The starting design was a nanobody of 115 residues, modelled against a DUF3301 domain-containing protein from Pseudomonadota. Its loops lay across the target's strands and the loops beside them.

Target sequence: MNTTLFTLLLIGLVALYWQSSLRARERAVQACIRACQEYDVQFLDQSVQMARIRVARSSGGRLGFRRWYGFEFSSNGDDRRVGTVVMLGNRPESMHLDLPIAPTLELVQ

Starting nanobody: EVQLVESGGGLVQAGESLRLSCAASGSIDGVLESGWYRQPPGKQREGVAAITFLDSTDYAESVKGRFAISKANAKNTVYLQMNSLRPEDTAVYYCKVFSVEGTYWGQGTQVTVSS

Predicted structure:
Amino acid sequence: MNTTLFTLLLIGLVALYWQSSLRARERAVQACIRACQEYDVQFLDQSVQMARIRVARSSGGRLGFRRWYGFEFSSNGDDRRVGTVVMLGNRPESMHLDLPIAPTLELVQ
Amino acid sequence: EVQLVESGGGLVQAGESLRLSCAASGSIDGVLESGWYRQPPGKQREGVAAITFLDSTDYAESVKGRFAISKANAKNTVYLQMNSLRPEDTAVYYCKVFSVEGTYWGQGTQVTVSS
Repeated sequence: MNTTLFTLLLIGLVALYWQSSLRARERAVQACIRACQEYDVQFLDQSVQMARIRVARSSGGRLGFRRWYGFEFSSNGDDRRVGTVVMLGNRPESMHLDLPIAPTLELVQ
Repeated sequence: EVQLVESGGGLVQAGESLRLSCAASGSIDGVLESGWYRQPPGKQREGVAAITFLDSTDYAESVKGRFAISKANAKNTVYLQMNSLRPEDTAVYYCKVFSVEGTYWGQGTQVTVSS
């Protein structure tokens, strides 16, 4: 008896999480498209995958998710380069593309 | 404080093979790309090979067909198989990992190919 109610509640929570994840990914893809157009590189839209997820608070204090997505793009059609976009809820928080002209030699310590 | 540790370098004769390994000292979350760079004597560091989180690979033209990059996700390790080595492949080889946390570099391993 109570197992049926528990099961329905779990299915509902999974569905809400799934819908939130789909919306976040759609917004991340839109951000990637805009960035790749700005840098005149070819975005590989089927390449977007979530690499990390954490619980986070928005500026209004509401609980949500911060999601890190990885994606691939091509600068000349034959190479594969990667970038990352961080989504706070449905808003892009940051983005980084590993571009060929500006090597990503970050701080080495 | 994760560090990348390269191994497998050394002195070999032209035409021989070496296999480089790069292992992280700890866990790196969200790895998106792993790669190998090299710095020949008196020259700038150049890209050699890279493998992405989708298993896409990319190679410098000078090493295509001779070098092969691979990874073992369960061991958190990246390999570079270097075949048919030439004296011009002599360099310090560096491992690079690009992740959602940032970019990590190894200290480098010397590869010397004699005639």

All structures and changes in binding described here were computed, not measured. Numbering runs sequentially along each chain and follows no antibody scheme.

In CDR1, Asp29 formed salt bridges with the target's Arg52 and Arg54, while Glu33 lay near the target's Asp98. In CDR2, Thr52 and Ser56 hydrogen-bonded to target Glu72, and Phe53 covered target Gln49, Gly70, Phe71 and Val82. In CDR3, Phe98 rested on target Val82 and His96, Lys96 paired with target Asp98, and Glu101 with target Arg52. This design was the first baseline.

The variant p.Leu54His/p.Gly102Tyr was likely a large setback for predicted binding. The binder's Leu54 had packed against target Ser47 and Glu72, whereas its Gly102 had made no consistent contact. The mutated nanobody could not be placed reliably on the target, so neither mutation could be blamed individually.

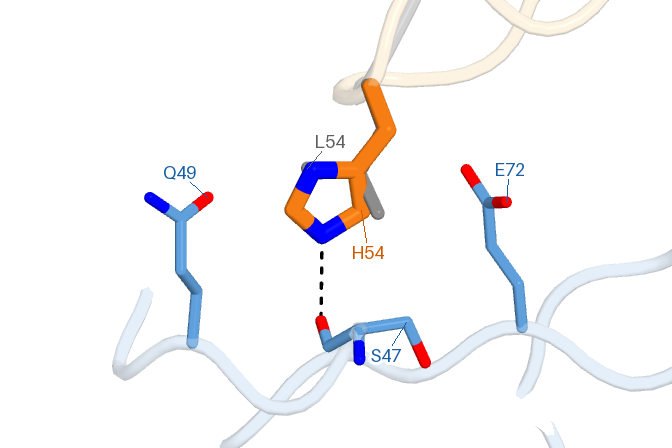
The p.Leu54His site, with the old side chain in gray, the new one in orange and target Ser47, Gln49 and Glu72 in blue. Throughout, dashed lines are the polar contacts of just the one model drawn; the description keeps to bonds found in a majority of the models.

For p.Leu54Arg, modelling indicated essentially unaltered binding. Arginine kept the contacts with target Ser47 and Glu72 and added a hydrogen bond to the backbone of target Gln46. Its long aliphatic stem probably stood in for leucine, but the extra bond brought no evident benefit, and leucine stayed.

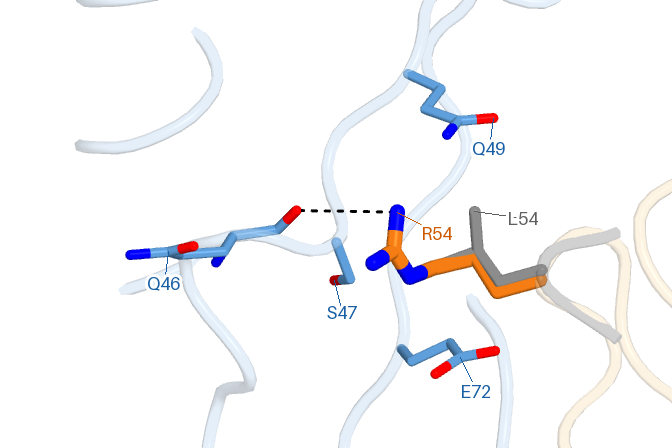
The p.Leu54Arg mutation beside target Gln46, Ser47, Gln49 and Glu72.

Next came p.Phe98Tyr, which was predicted to improve binding. The CDR3 ring still lay on target Val82 and His96, and the residue now hydrogen-bonded to target Thr84 and His96, although framework Trp105 lost its contact with target Val108. Tyrosine seemed to suit a surface that offered polar partners beside a nonpolar patch. This variant became the baseline.

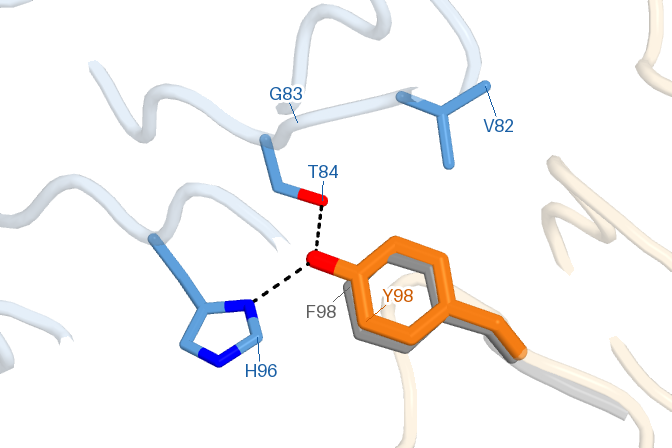
The p.Phe98Tyr mutation with target Val82, Gly83, Thr84 and His96.

The effect of p.Gly30Leu was a sharp fall in computed affinity. Gly30 in CDR1 had only grazed target Ala51, and with leucine there the model found no dependable binding arrangement. A bulky side chain may have crowded the target or distorted the loop. Glycine was retained.

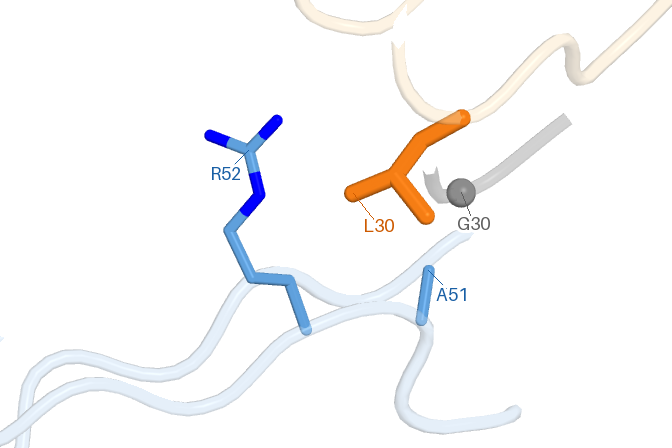
The p.Gly30Leu mutation near target Ala51 and Arg52.

Following p.Lys96Arg, the nanobody was expected to bind more strongly. Both lysine and arginine at this CDR3 position formed a salt bridge with target Asp98, so the contacts alone did not explain the gain. Arginine's flat guanidinium group may have met the carboxylate with better geometry. Arg96 joined Tyr98 in the baseline.

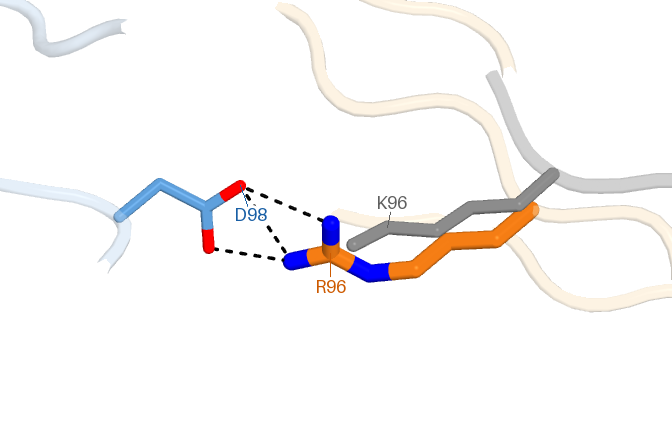
The p.Lys96Arg mutation opposite target Asp98.

Retested on this baseline, p.Leu54Arg registered as probably neutral for predicted affinity. Leucine had touched target Ser47, Gln49 and Glu72. Arginine kept Ser47 and Glu72, without its earlier backbone hydrogen bond, and the binder's Phe53 picked up a contact with Glu72. Again the mutation was left out.

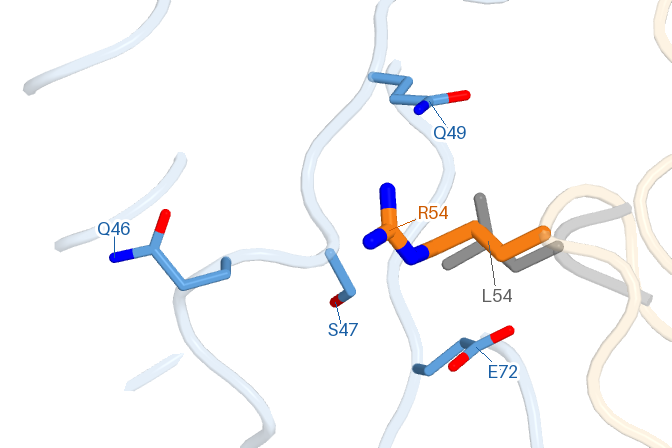
The p.Leu54Arg mutation on the updated baseline, with target Gln46, Ser47, Gln49 and Glu72.

The variant p.Tyr98Asn was likely a major step backward in modelled binding. Tyrosine had spanned target Val82, Gly83, His96 and Asp98 and hydrogen-bonded to Thr84 and His96. Asparagine merely brushed Val82 and Asp98, and the binder's Leu32 and Asp58 lost contacts too. Polarity apparently could not replace the ring's reach and area, so tyrosine stayed.

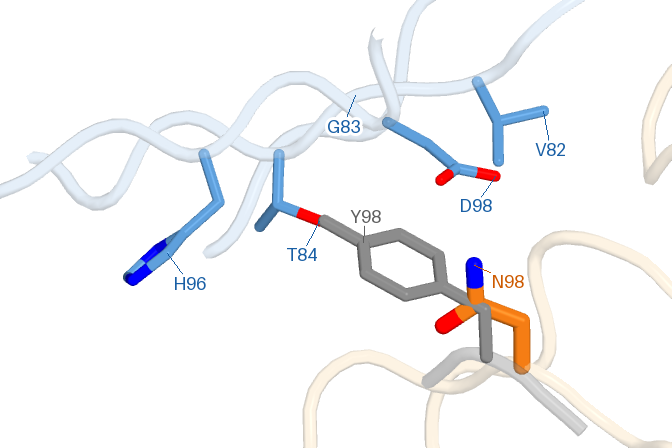
The p.Tyr98Asn mutation with target Val82, Thr84, His96 and Asp98.

For p.Leu54His/p.Asp58Phe, the model gave severely impaired binding. In CDR2, His54 kept target Ser47 and Glu72, hydrogen-bonding to the Ser47 backbone but losing Gln49. Phe58 leaned on target Arg80, whereas aspartate had sat against the like-charged target Asp79. These contacts did not account for so large a loss. His54 had now appeared in two rejected variants, but never alone, so it remained only a suspect.

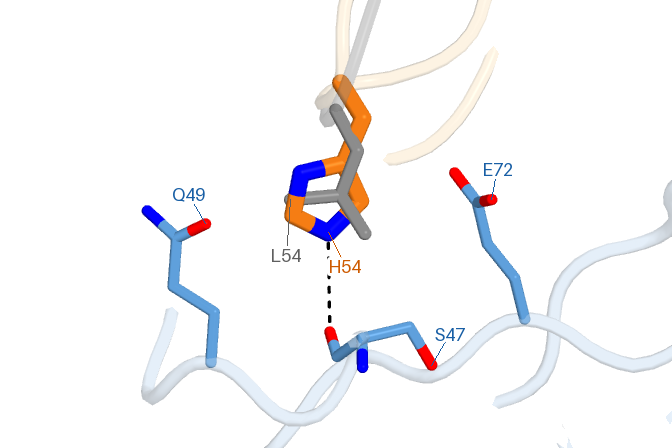
The p.Leu54His mutation of this pair, beside target Ser47, Gln49 and Glu72.

Next came p.Thr52Arg/p.Glu101Tyr, which was predicted to weaken binding greatly. The binder's Thr52 had hydrogen-bonded to target Glu72 and packed on Val82, and its Glu101 had formed a salt bridge with target Arg52. No reliable complex emerged after mutation. Crowding by the long arginine or loss of the CDR3 charge could each have contributed, and neither mutation was kept.

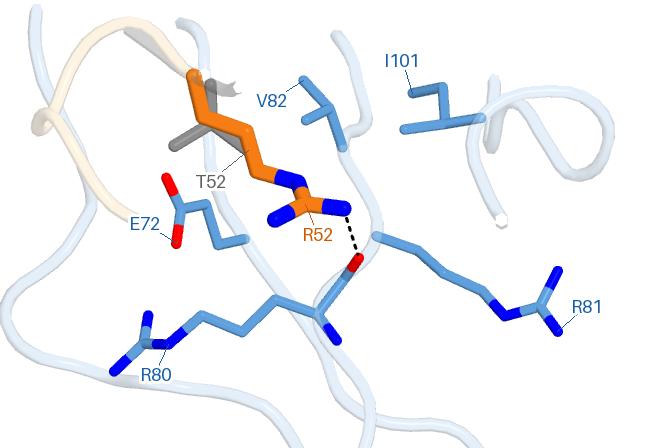
The p.Thr52Arg mutation with target Glu72, Arg80, Arg81 and Val82.

The effect of p.Asp55Gly on computed affinity was negligible. Neither residue at this CDR2 position made lasting contact with the target, which suggested that the side chain had little part in the interface. The baseline kept aspartate.

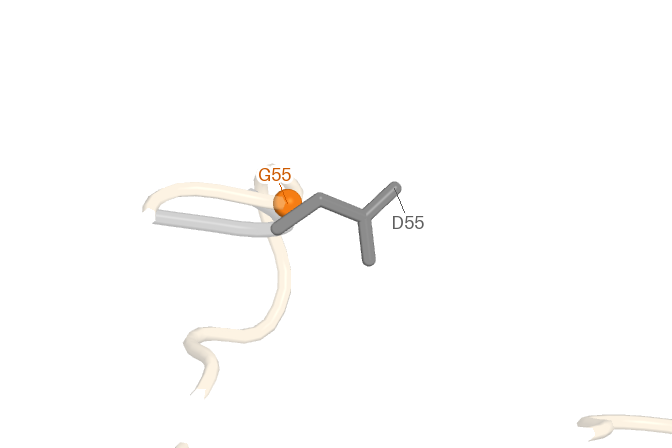
The p.Asp55Gly site, with no target residue near enough to be drawn.

Following p.Glu33Ser/p.Glu101Asp, the nanobody was expected to bind more tightly. Ser33 preserved the CDR1 contact with target Val82 while removing a negative charge near target Asp98. Asp101 kept the salt bridge to target Arg52, though neither it nor the binder's Val100 still packed against that residue. Relief of repulsion was a plausible explanation, but the mutations were not tested separately. Both entered the baseline.

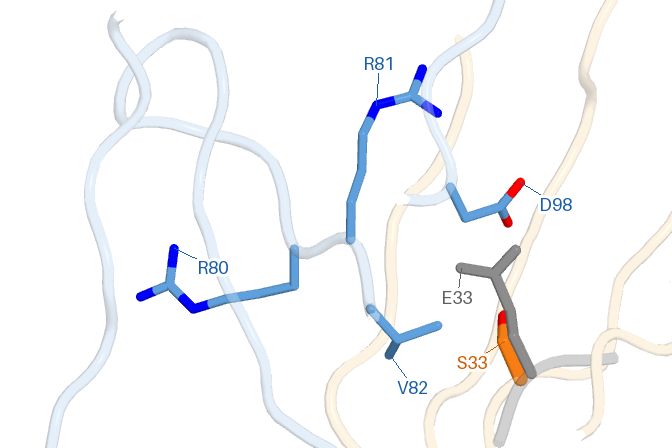
The p.Glu33Ser mutation with target Arg80, Arg81, Val82 and Asp98.

The mutation p.Asp58His registered as making little difference to predicted affinity. Histidine still packed on target Asp79 and removed the pairing of like charges there. That repulsion had perhaps cost little, as can happen where water screens charges. Asp58 remained.

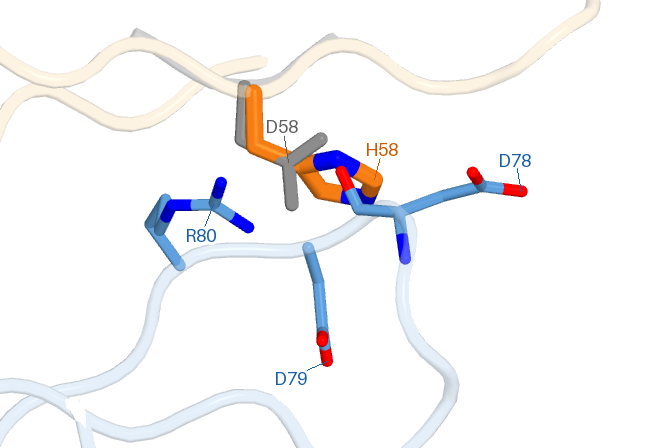
The p.Asp58His mutation beside target Asp78, Asp79 and Arg80.

The variant p.Gly30Ala was likely neutral for modelled binding. The added methyl group turned a glancing touch on target Ala51 into proper packing, without a clear gain. Together with the leucine result, this implied room for a small side chain only. Glycine stayed.

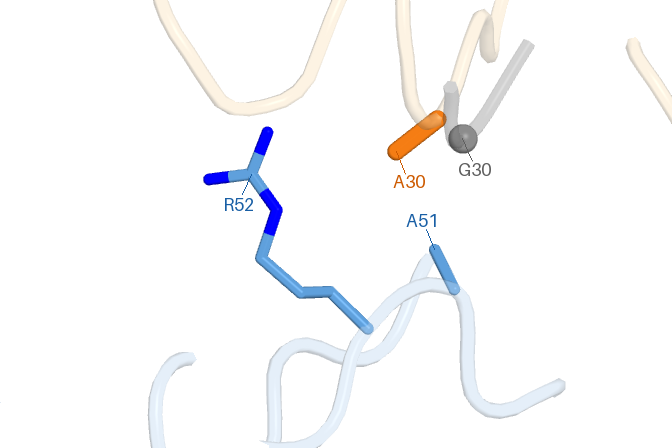
The p.Gly30Ala mutation near target Ala51 and Arg52.

For p.Leu32Asn/p.Val100Ile, modelling indicated much poorer binding. In CDR1, Asn32 kept target Val82 and gave up Gly70, gaining hydrogen bonds to Thr84 and the Gly83 backbone. In CDR3, Ile100 added target Ala51 and Arg52 to valine's contacts with Trp68 and Thr84. Meanwhile, the binder's Asp29 lost its salt bridge to target Arg54. That loss, or the cost of burying an amide, may have outweighed the new contacts. The pair was dropped without either mutation being isolated.

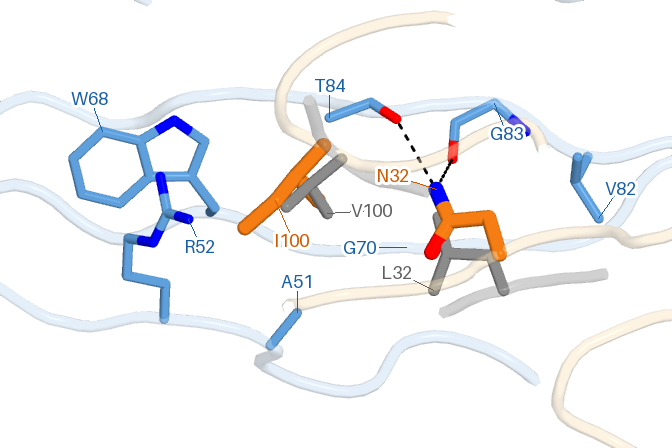
The p.Leu32Asn/p.Val100Ile mutations with target Ala51, Arg52, Trp68, Gly70, Val82, Gly83 and Thr84.

Next came p.Phe53His, which was predicted to impair binding. Phenylalanine had covered target Gln49, Gly70, Phe71 and Val82, but histidine only skimmed Gln49. Glycine leaves a strand's surface open for a broad hydrophobic ring, and the smaller, more polar imidazole seemed a poor substitute. Phe53 was retained.

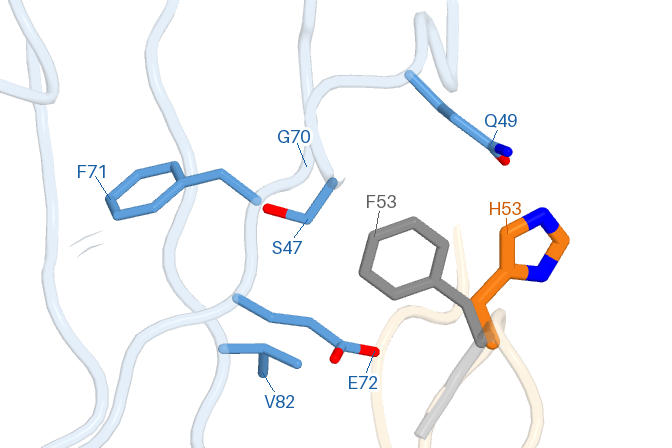
The p.Phe53His mutation with target Gln49, Gly70, Phe71 and Val82.

The effect of p.Tyr98Ala was to lower computed affinity. The packing on target Val82 and His96 disappeared, as did the hydrogen bonds to Thr84 and His96, leaving a faint contact with target Asp98. Like asparagine, alanine was presumably too short to cover the site, and the baseline was unchanged.

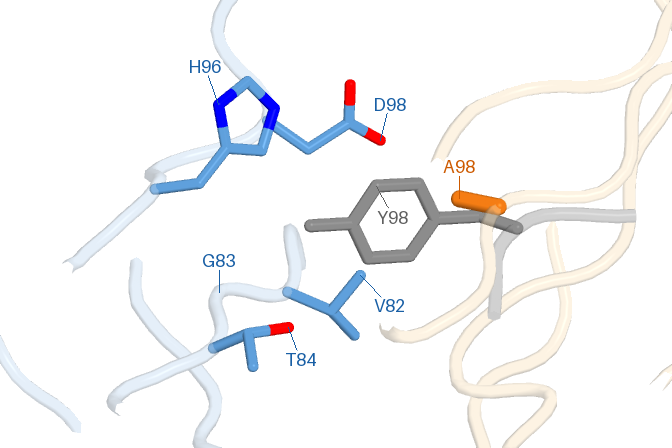
The p.Tyr98Ala mutation with target Val82, Thr84, His96 and Asp98.

Following p.Phe53Val, the nanobody was expected to bind more weakly. Valine, like histidine, lost target Gly70, Phe71 and Val82 and hardly reached Gln49. Hydrophobicity alone was evidently insufficient, suggesting that phenylalanine's size and flat shape mattered too. The mutation was not kept.

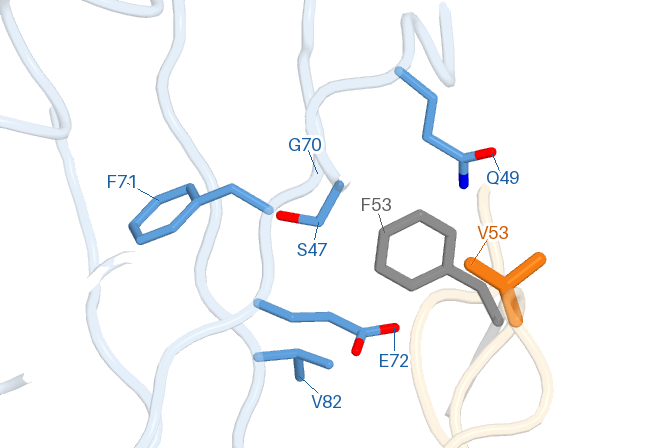
The p.Phe53Val mutation with target Gln49, Gly70, Phe71 and Val82.

The best design overall was p.Glu33Ser/p.Lys96Arg/p.Phe98Tyr/p.Glu101Asp. Its predicted binding was far better than that of the starting nanobody, and its interface was modelled with confidence.

Final nanobody: EVQLVESGGGLVQAGESLRLSCAASGSIDGVLSSGWYRQPPGKQREGVAAITFLDSTDYAESVKGRFAISKANAKNTVYLQMNSLRPEDTAVYYCRVYSVDGTYWGQGTQVTVSS

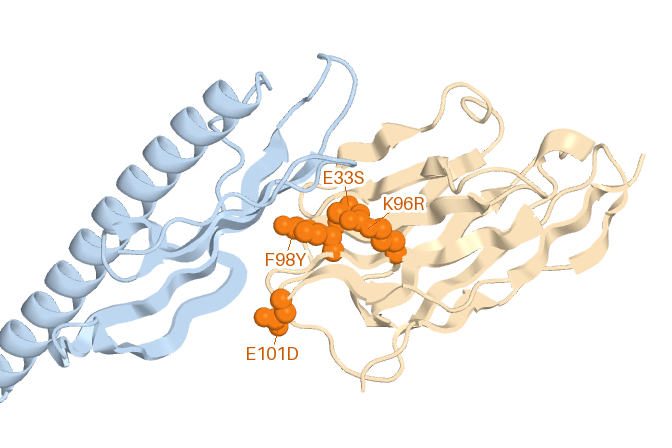
The final complex, with the target in pale blue, the binder in pale orange and the mutated side chains as orange spheres.

The predictions favored aromatic residues on either side of target Val82: phenylalanine at binder position 53, over target Gly70 and Phe71, and tyrosine at binder position 98, hydrogen-bonded to target Thr84 and His96. Around them, they favored complementary charges, with binder Arg96 facing target Asp98 and binder Asp29 and Asp101 facing target Arg52. A small, uncharged residue at binder position 33 appeared suitable, although it was tested only alongside Asp101. The best design also retained Thr52 and Ser56 as hydrogen-bond partners for target Glu72, and Leu32 and Val100 for nonpolar packing.

Arginine at binder position 54, glycine at 55 and histidine at 58 were tolerated without predicted benefit. The changes to avoid were smaller replacements for either aromatic residue and bulk at binder position 30. Less certainly, because they were tested only in pairs, the predictions also argued against histidine at binder position 54, arginine at 52 and asparagine at 32, along with the mutations that accompanied them.